The chemical problem at this site is its mixed character: charged side chains, aromatic rings and exposed backbone lie close together, so a binder has to cover the greasy parts without burying polar groups unpaired. The target is a peptidase M15A C-terminal domain-containing protein from Bacillota, possibly just one domain of it, and the binder is an antibody Fv. All structures and affinities here are computed predictions, with no experiment behind them.

Target: MALKNFTPDEFKCYCGCGLDVCEKLKGFAQNLRDYFGWPLVISSGARCPPVNRAEGGVPDSCHLTGEAFDGYFPGHMNEAVMQHMADFAVGQGIGVIRYPNQLFCHFQVYPRNSITY

Starting Fv: VH: EVQLQESGPSLVKPSQTLSLTCSVTGDFQRANSLSWIRKFPGNKLEYMGYINYEGNINYHPSLKSRISITRDTSKNQYYLQLNSVTTEDTATYYCASRLGDVWGAGTTVTVSS VL: DIVLTQSPATLSVTPGDSVSLSCRASQSVENALHWYQQKSHESPRLLIKYASTRASGIPSRFSGSGSGTDFTLSINSVETEDFGMYFCQQLDQQPHTFGGGTKLEIK

Structure prediction before any mutation:
């Protein structure tokens, strides 16, 4: 999928292996960007096993299958914005985890009960 | 567009605690996971430990009994403490993003009586 | 701990030469191996991430290859600014150890 505000490589694994995020989440990232109107930075997309270990990810992370990404709005993040991002994700059927101390959100294909870390 | 800078004393006496600060400016989310590394005289690098984006910490086993890595996200700062230093701890100390793409300038610490 | 053994310890070359630097791991690290350059009085600079992917802004004369236990950094046609120390680091298992380094110097 060609996205209006993202390059093709932005969601791919950092190591360069080509593992990518699924089309559902790329569509969601564009919806999130469109709704808030601010540039969305994808800080982590798909993560192959070596990259997942290097990031300290859990062994069954949705990043391993391209079913998650982490993102934030540079210069705009606070707890209220993160809550709004989480509410938007839930309304789209997207799972979300907020990281209020690091000021980013994790989004995944499979919704969970709304959880904050 | 993120910068790291180490600060702290340049001279520490044996048996004291070495305390260093890594200050992050710019887009601090790019340094949400941070490592401490030191370079000994003789150009040998030693990984000391990291703190990741969730706050999980790992230390080099040889340092585990005397090292502490912490952070204060409200100040965009990371901290290194190394207890009970000896002259073998004389080195240039760096903070770096955990994936290694951003490094501080380094600060040289001498441990001497 | 995973031990990374770099060889040779020192490599003397003339600008224009092509060279290969070796990093061997005591056990498999898959592709989780980074290469750094460190010149005198500078901080380390990431050259190659995850065995073979050049970091942003790194000239194409630098390339990395290998997986598992045997890794190579290649510099095609060494330039005068390339002289300095080269380190590998594994990120597969804690602690994320470094190799002992290779000094690249002018012949």
């Amino acid at each position: 999928m060609a996205l209006k505000n993202f390059t093709p490589d932005e969601f791919k694994c950092y190591c360069g292996c080509g593992l990518d995020v699924c089309e559902k989440l790329k569509g969601f990232a564009q919806n999130l960007r469109d709704y808030f109107g601010w540039p969305l930075v994808i800080s982590s997309g798909a993560r192959c096993p070596p990259v997942n270990r290097a990031e300290g990810g859990v062994p069954d992370s949705c990043h391993l299958t391209g079913e998650a990404f982490d993102g934030y709005f540079p210069g705009h993040m606070n707890e209220a914005v993160m809550q709004h991002m989480a509410d938007f994700a839930v309304g789209q059927g997207i799972g979300v985890i907020r990281y209020p101390n690091q000021l980013f959100c994790h989004f995944q294909v499979y919704p969970r009960n709304s959880i904050t870390y | 567009e993120v910068q790291l800078q180490e600060s702290g004393p340049s001279l520490v006496k044996p048996s004291q605690t070495l305390s260093l600060t890594c200050s992050v400016t710019g887009d601090f989310q790019r340094a949400n996971s941070l490592s401490w590394i030191r370079k000994f005289p003789g150009n040998k690098l030693e990984y000391m430990g990291y703190i990741n984006y969730e706050g999980n910490i790992n230390y080099h086993p040889s340092l585990k009994s005397r090292i502490s890595i912490t952070r204060d996200t409200s100040k965009n700062q990371y901290y290194l403490q190394l207890n009970s230093v000896t002259t073998e701890d004389t080195a240039t100390y760096y903070c770096a993003s955990r994936l290694g793409d951003v490094w501080g300038a380094g600060t040289t610490v001498t441990v001497s009586s | 701990d995973i031990v990374l053994t770099q060889s040779p310890a020192t490599l003397s070359v003339t600008p224009g030469d092509s060279v290969s630097l070796s990093c061997r791991a005591s056990q498999s690290v898959e592709n989780a191996l980074h290469w750094y350059q460190q010149k005198s009085h500078e901080s380390p600079r990431l050259l190659i991430k995850y065995a073979s992917t050049r970091a942003s802004g790194i000239p194409s004369r630098f390339s990395g290859s290998g997986s598992g236990t045997d890794f190579t950094l290649s510099i095609n046609s060494v330039e005068t600014e390339d002289f300095g120390m080269y380190f590998c680091q594994q990120l597969d298992q804690q602690p994320h150890t470094f190799g002992g380094g290779t000094k690249l110097e002018i012949k």

H: and L: mark the binder's heavy and light chains, each numbered sequentially. Residues without a prefix belong to the target.

## Design 1: H:29, H:33, L:91

The edits are H:glutamine 29 to arginine, H:serine 33 to arginine and L:leucine 91 to alanine. H:Gln29 rests on Tyr72 and hydrogen-bonds to the Leu103 backbone, H:Ser33 has no regular partner, and L:Leu91 lies against Ala54. Predicted affinity is lower than for the start, which remains the working design. With no reliable pose, the cause is unclear.

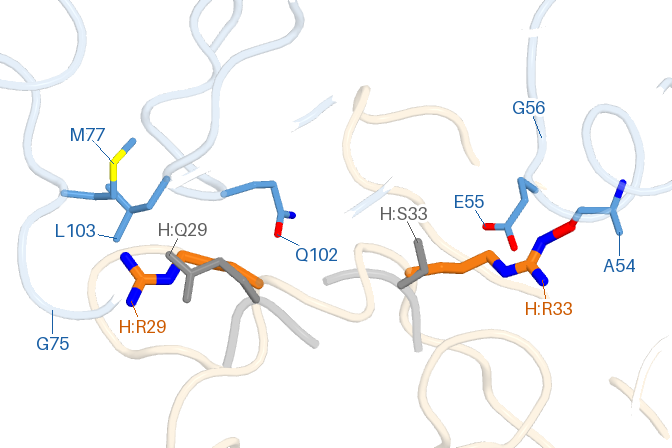
H:glutamine 29 to arginine and H:serine 33 to arginine near Glu55, Gln102 and Leu103, with old side chains gray, new ones orange and target residues blue. These views use one predicted model apiece and draw its polar contacts as dashes; some don't hold up in repeat predictions, and the text doesn't count them.

## Design 2: H:99, H:101, L:49

This design combines H:leucine 99 to glutamate, H:aspartate 101 to tyrosine and L:lysine 49 to valine. All three originals reach Tyr14: H:Leu99 also meets Glu55, H:Asp101 only grazes it, and L:Lys49 bonds to its backbone. Predicted affinity falls sharply, and the pose is uncertain. Glutamate may repel Glu55, and valine cannot supply lysine's hydrogen bond.

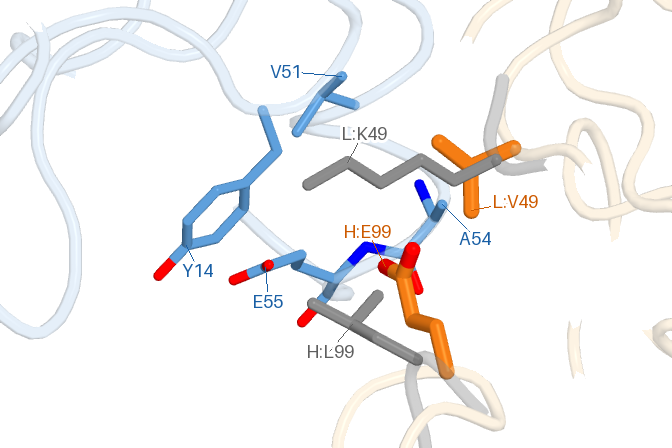
H:leucine 99 to glutamate and L:lysine 49 to valine, with Tyr14 and Glu55.

## Design 3: H:29, L:91

H:glutamine 29 to arginine and L:leucine 91 to alanine alter the contacts with Tyr72, Leu103 and Ala54. The result is much lower predicted affinity. Design 1 differs only by having H:Arg33 and loses less, hinting that this arginine helps, though neither pose is dependable.

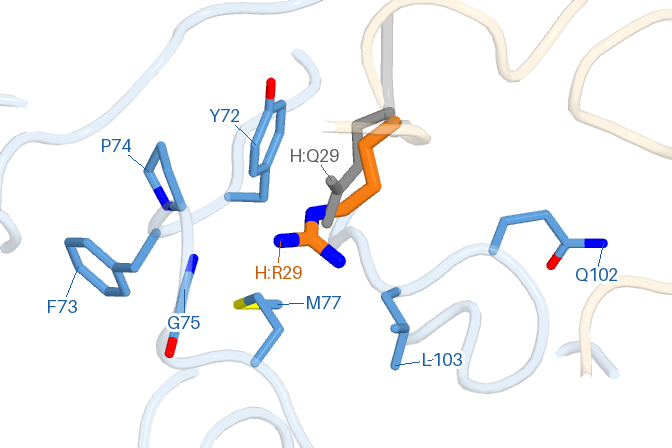
H:glutamine 29 to arginine, with Tyr72, Gln102 and Leu103.

## Design 4: H:27, H:50, L:31

Next come H:aspartate 27 to leucine, H:tyrosine 50 to serine and L:asparagine 31 to valine. The originals respectively hydrogen-bond to Tyr72, brush Gly56 and lean on Pro50. Predicted affinity is essentially unchanged, and the edits are not kept. H:Leu27 finds Val41 and Pro74, L:Val31 stays on Pro50, and H:Ser50 makes no lasting contact. New nonpolar packing may offset the lost hydrogen bonds to Tyr72 and, from H:Gln29, to Leu103.

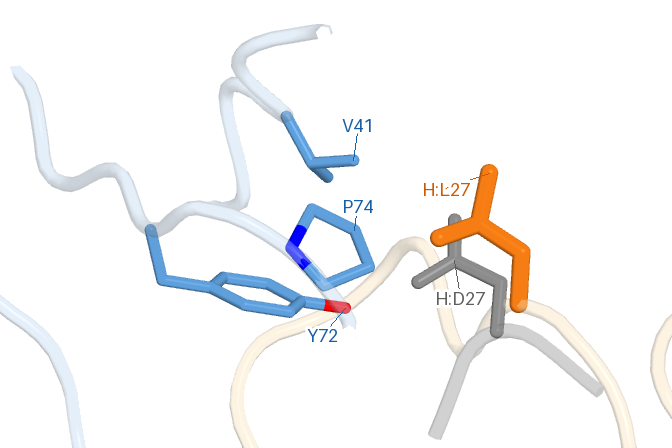
H:aspartate 27 to leucine near Val41, Tyr72 and Pro74, with the old binder overlaid on the new pose.

## Design 5: H:101, L:30, L:92

Here the edits are H:aspartate 101 to asparagine, L:glutamate 30 to lysine and L:aspartate 92 to glutamate. H:Asp101 skims Tyr14, both light-chain acids form salt bridges with Arg53, and L:Glu30 also touches Pro50. Predicted affinity is far lower. No convincing pose emerges, but placing lysine beside Arg53 plausibly turns attraction into repulsion.

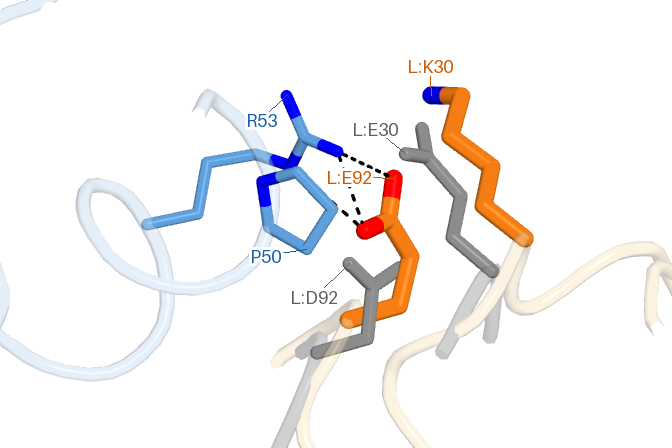
L:glutamate 30 to lysine and L:aspartate 92 to glutamate, with Pro50 and Arg53.

## Design 6: H:52, H:54, L:50

H:asparagine 52 to phenylalanine and H:glutamate 54 to phenylalanine accompany L:tyrosine 50 to valine. H:Asn52 grazes Glu55 and Gly56, H:Glu54 hydrogen-bonds to Tyr99, and L:Tyr50 covers Tyr14, Cys15 and Val51. A steep drop in predicted affinity follows, without a trustworthy pose. Valine probably cannot span the ring's patch, though either phenylalanine could contribute.

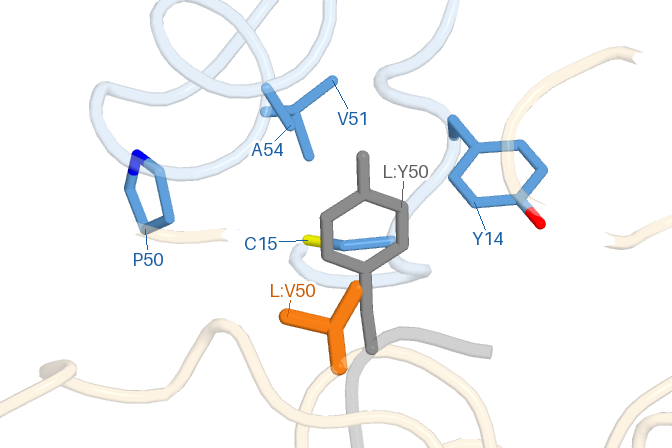
L:tyrosine 50 to valine, with Tyr14, Cys15 and Val51.

## Design 7: H:55, L:53, L:92

This set is H:glycine 55 to alanine, L:threonine 53 to isoleucine and L:aspartate 92 to threonine. The glycine has no steady partner, L:Thr53 bonds to the Cys15 backbone, and L:Asp92 pairs with Arg53. Predicted affinity ends up much lower and the pose unresolved. Isoleucine's lack of a hydroxyl is one possible cause.

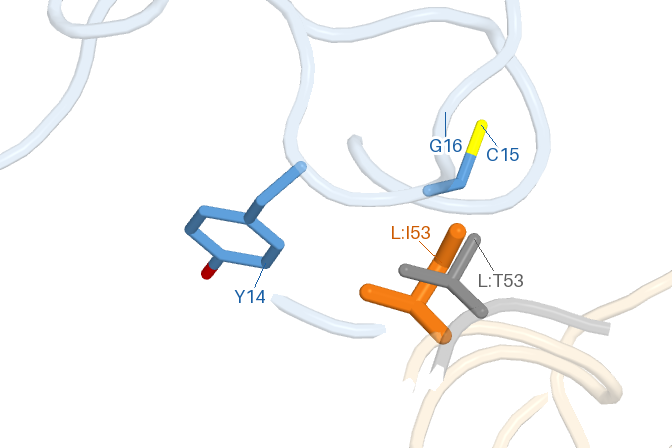
L:threonine 53 to isoleucine, with Tyr14, Cys15 and Gly16.

## Design 8: H:55, L:50

H:glycine 55 to histidine changes a residue free of steady contacts, while L:tyrosine 50 to glutamine replaces the ring over Tyr14, Cys15 and Val51. Predicted affinity drops heavily, with no settled pose. Glutamine may cover that patch poorly, or the heavy-chain loop may need glycine's flexibility.

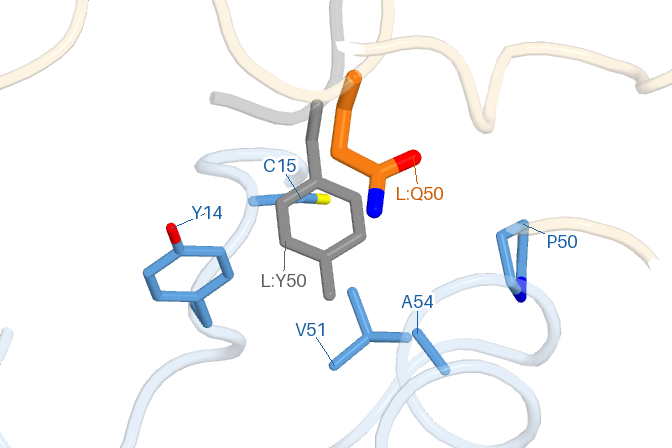
L:tyrosine 50 to glutamine, with Tyr14, Cys15 and Val51.

## Design 9: H:33, H:54, H:56

The edits are H:serine 33 to arginine, H:glutamate 54 to arginine and H:asparagine 56 to serine. Only H:Glu54 has a regular partner, Tyr99. Predicted affinity is higher, and this becomes the working design. H:Arg33 forms a salt bridge with Glu55 and bonds to the Ser43 backbone, H:Arg54 rests on Tyr99, and H:Ser56 stays unengaged. H:Asn32 loses Gln102. The new charge pair is a likely contributor, consistent with designs 1 and 3, but is not isolated here.

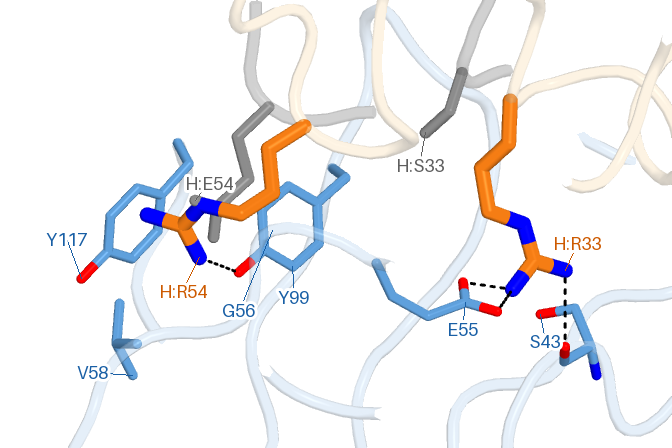
H:serine 33 to arginine and H:glutamate 54 to arginine, with Ser43, Glu55 and Tyr99.

## Design 10: H:29, H:58, L:91

H:glutamine 29 to arginine, H:asparagine 58 to tyrosine and L:leucine 91 to alanine go in together. H:Gln29 now packs against both Tyr72 and Leu103, H:Asn58 is unengaged, and L:Leu91 sits on Ala54. Predicted affinity comes out lower. H:Arg29 only brushes Ser43 and Tyr72, L:Ala91 hardly reaches Ala54, and H:Tyr58 finds no partner. Thinner packing seems to outweigh a new bond from H:Tyr53 to Asp70.

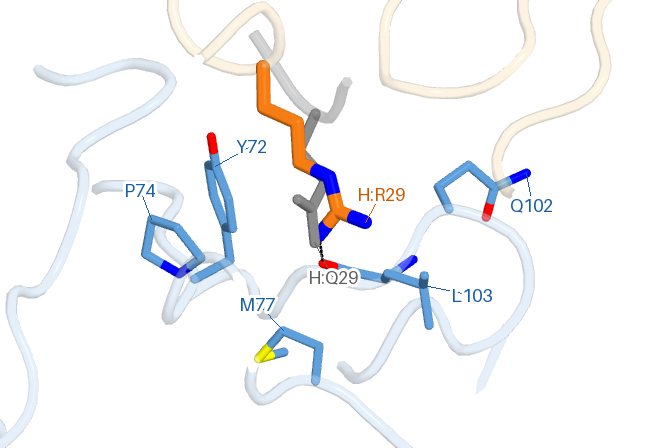
H:glutamine 29 to arginine, with Tyr72, Pro74 and Leu103.

## Design 11: H:29, L:91

H:glutamine 29 to arginine and L:leucine 91 to alanine now act alone on the working design, at those same contacts. Again predicted affinity is lower, so H:Tyr58 is not needed for the loss. H:Arg29 keeps the packing on Tyr72 and Leu103 but lacks the backbone bond, L:Ala91 scarcely meets Ala54, and the H:Arg33 salt bridge disappears. Either edit could be responsible.

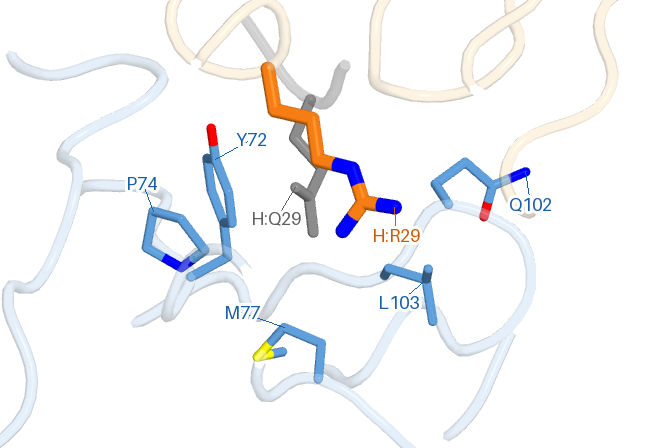
H:glutamine 29 to arginine, with Tyr72, Gln102 and Leu103.

## Design 12: H:28, H:99, L:92

This design carries H:phenylalanine 28 to serine, H:leucine 99 to proline and L:aspartate 92 to histidine. H:Phe28 no longer has a steady contact, H:Leu99 touches Ala54, and L:Asp92 pairs with Arg53. Predicted affinity rises, making this the working design. H:Ser28 is unengaged, H:Pro99 and L:His92 merely graze the old partners, and H:Gln29 loses its backbone bond. L:Tyr50 gains Pro50, but the contacts do not really explain the gain. Proline might stiffen its loop usefully.

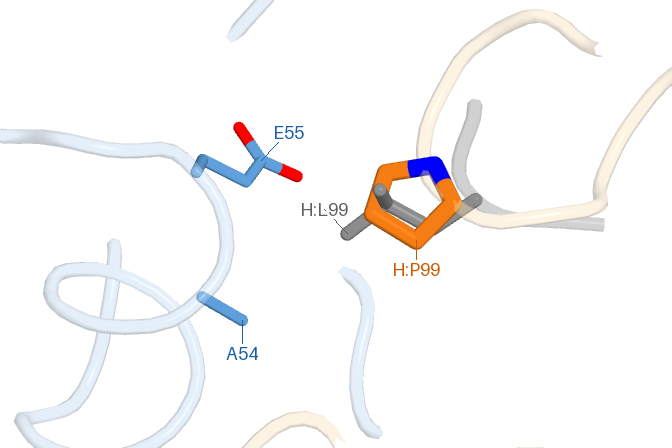
H:leucine 99 to proline, with Ala54 and Glu55.

## Design 13: H:30, L:30, L:50

The edits are H:arginine 30 to valine, L:glutamate 30 to tryptophan and L:tyrosine 50 to tryptophan. H:Arg30 skims Tyr72, L:Glu30 pairs with Arg53, and L:Tyr50 spans Tyr14, Cys15, Pro50 and Val51. Predicted affinity is much lower, with no credible pose. A bigger ring may not fit that patch, and the remaining acid partner of Arg53 is gone too.

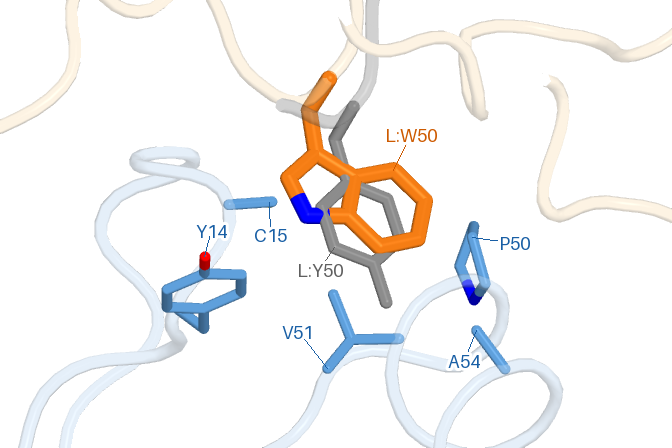
L:tyrosine 50 to tryptophan, with Tyr14, Cys15, Pro50 and Val51.

## Design 14: H:32, L:31, L:92

H:asparagine 32 to serine joins L:asparagine 31 to aspartate and L:histidine 92 to aspartate. The asparagines lie against Gln102 and Pro50 respectively, and the histidine brushes Arg53. Predicted affinity declines. L:Asp92 restores the Arg53 salt bridge, but H:Ser32 just grazes Ser43 and Glu55, and L:Asp31 barely reaches Pro50. H:Arg30 replaces H:Asp27 and H:Gln29 on Tyr72. Apparently the regained bridge cannot make up for the lost packing.

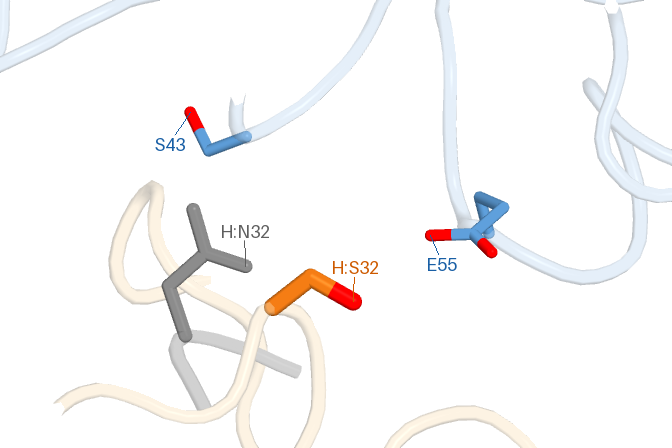
H:asparagine 32 to serine near Ser43 and Glu55, with the old binder overlaid on the new pose.

## Design 15: H:29, H:31

H:glutamine 29 to arginine is paired with H:alanine 31 to valine. The glutamine lies on Tyr72 and Leu103, and the alanine has no steady contact. Higher predicted affinity makes this the working design. The pose shifts: H:Arg29 moves to Val41, H:Asp27 leaves Tyr72, and H:Arg30 engages Tyr72 and the Gln102 backbone. H:Val31 stays unengaged but may reshape the loop. Earlier designs with H:Arg29 all carried L:Ala91, which casts suspicion on the alanine, though the background has also changed.

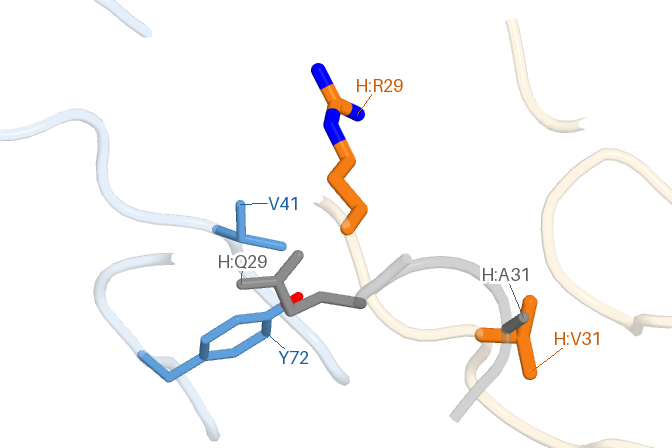
H:glutamine 29 to arginine and H:alanine 31 to valine near Val41 and Tyr72, with the old binder overlaid on the new pose.

## Design 16: L:50, L:91

L:tyrosine 50 to glutamine comes with L:leucine 91 to isoleucine. The tyrosine covers Tyr14, Cys15, Pro50 and Val51, and the leucine meets Ala54. Predicted affinity is far lower, and the pose is doubtful. Every replacement of L:Tyr50 accompanies a large loss, suggesting a close fit, although none is tested alone.

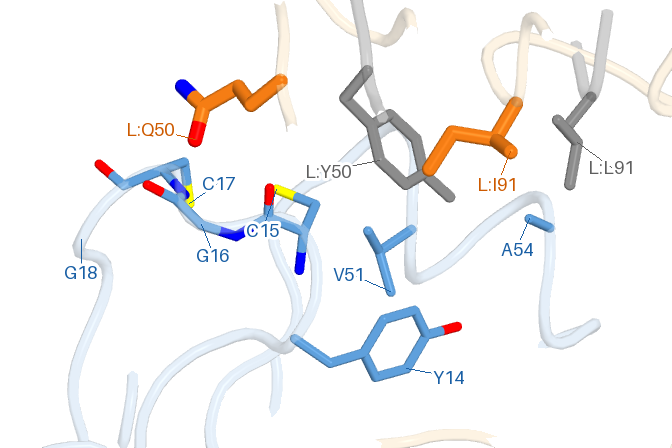
L:tyrosine 50 to glutamine and L:leucine 91 to isoleucine, with Tyr14, Cys15, Val51 and Ala54.

## What the target wants

The best is design 15, which also carries the edits of designs 9 and 12. Its predicted affinity is much higher than the start's, and its interface is modelled with moderate confidence.

Final Fv: VH: EVQLQESGPSLVKPSQTLSLTCSVTGDSRRVNRLSWIRKFPGNKLEYMGYINYRGSINYHPSLKSRISITRDTSKNQYYLQLNSVTTEDTATYYCASRPGDVWGAGTTVTVSS VL: DIVLTQSPATLSVTPGDSVSLSCRASQSVENALHWYQQKSHESPRLLIKYASTRASGIPSRFSGSGSGTDFTLSINSVETEDFGMYFCQQLHQQPHTFGGGTKLEIK

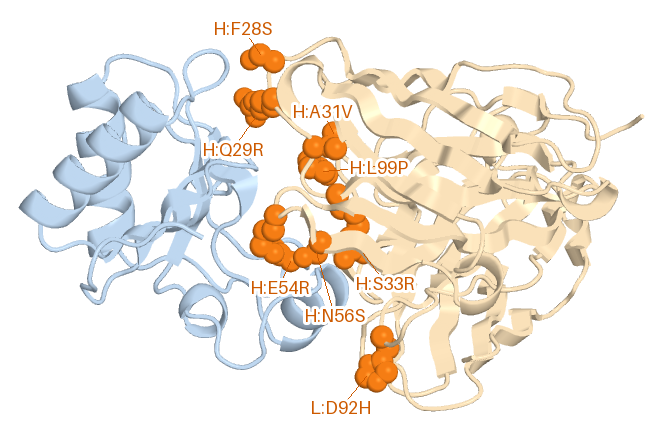
The final complex, with the target pale blue, the binder pale orange and side chains that differ from the start as orange spheres.

The predictions favor positive charge around Glu55, where H:Arg33 and H:Arg98 form salt bridges. H:Arg54 bonds to the Glu55 backbone, though it sits near the like-charged Arg47. They also favor a long hydrogen-bond donor at H:30, where arginine lies on Tyr72 and reaches the Gln102 and Leu103 backbone, and tyrosine at H:53, which covers Phe104 and bonds to Asp70.

On the light chain, they favor tyrosine at L:50 across Tyr14, Cys15, Pro50 and Val51, flanked by L:Lys49 and L:Thr53 as backbone partners, and leucine at L:91 against Ala54. A salt bridge from L:92 appears dispensable.

They argue against replacing L:Tyr50, shrinking L:Leu91, putting an acid at H:99 near Glu55, or putting lysine at L:30 near Arg53. Each warning is an inference from edits made in combination.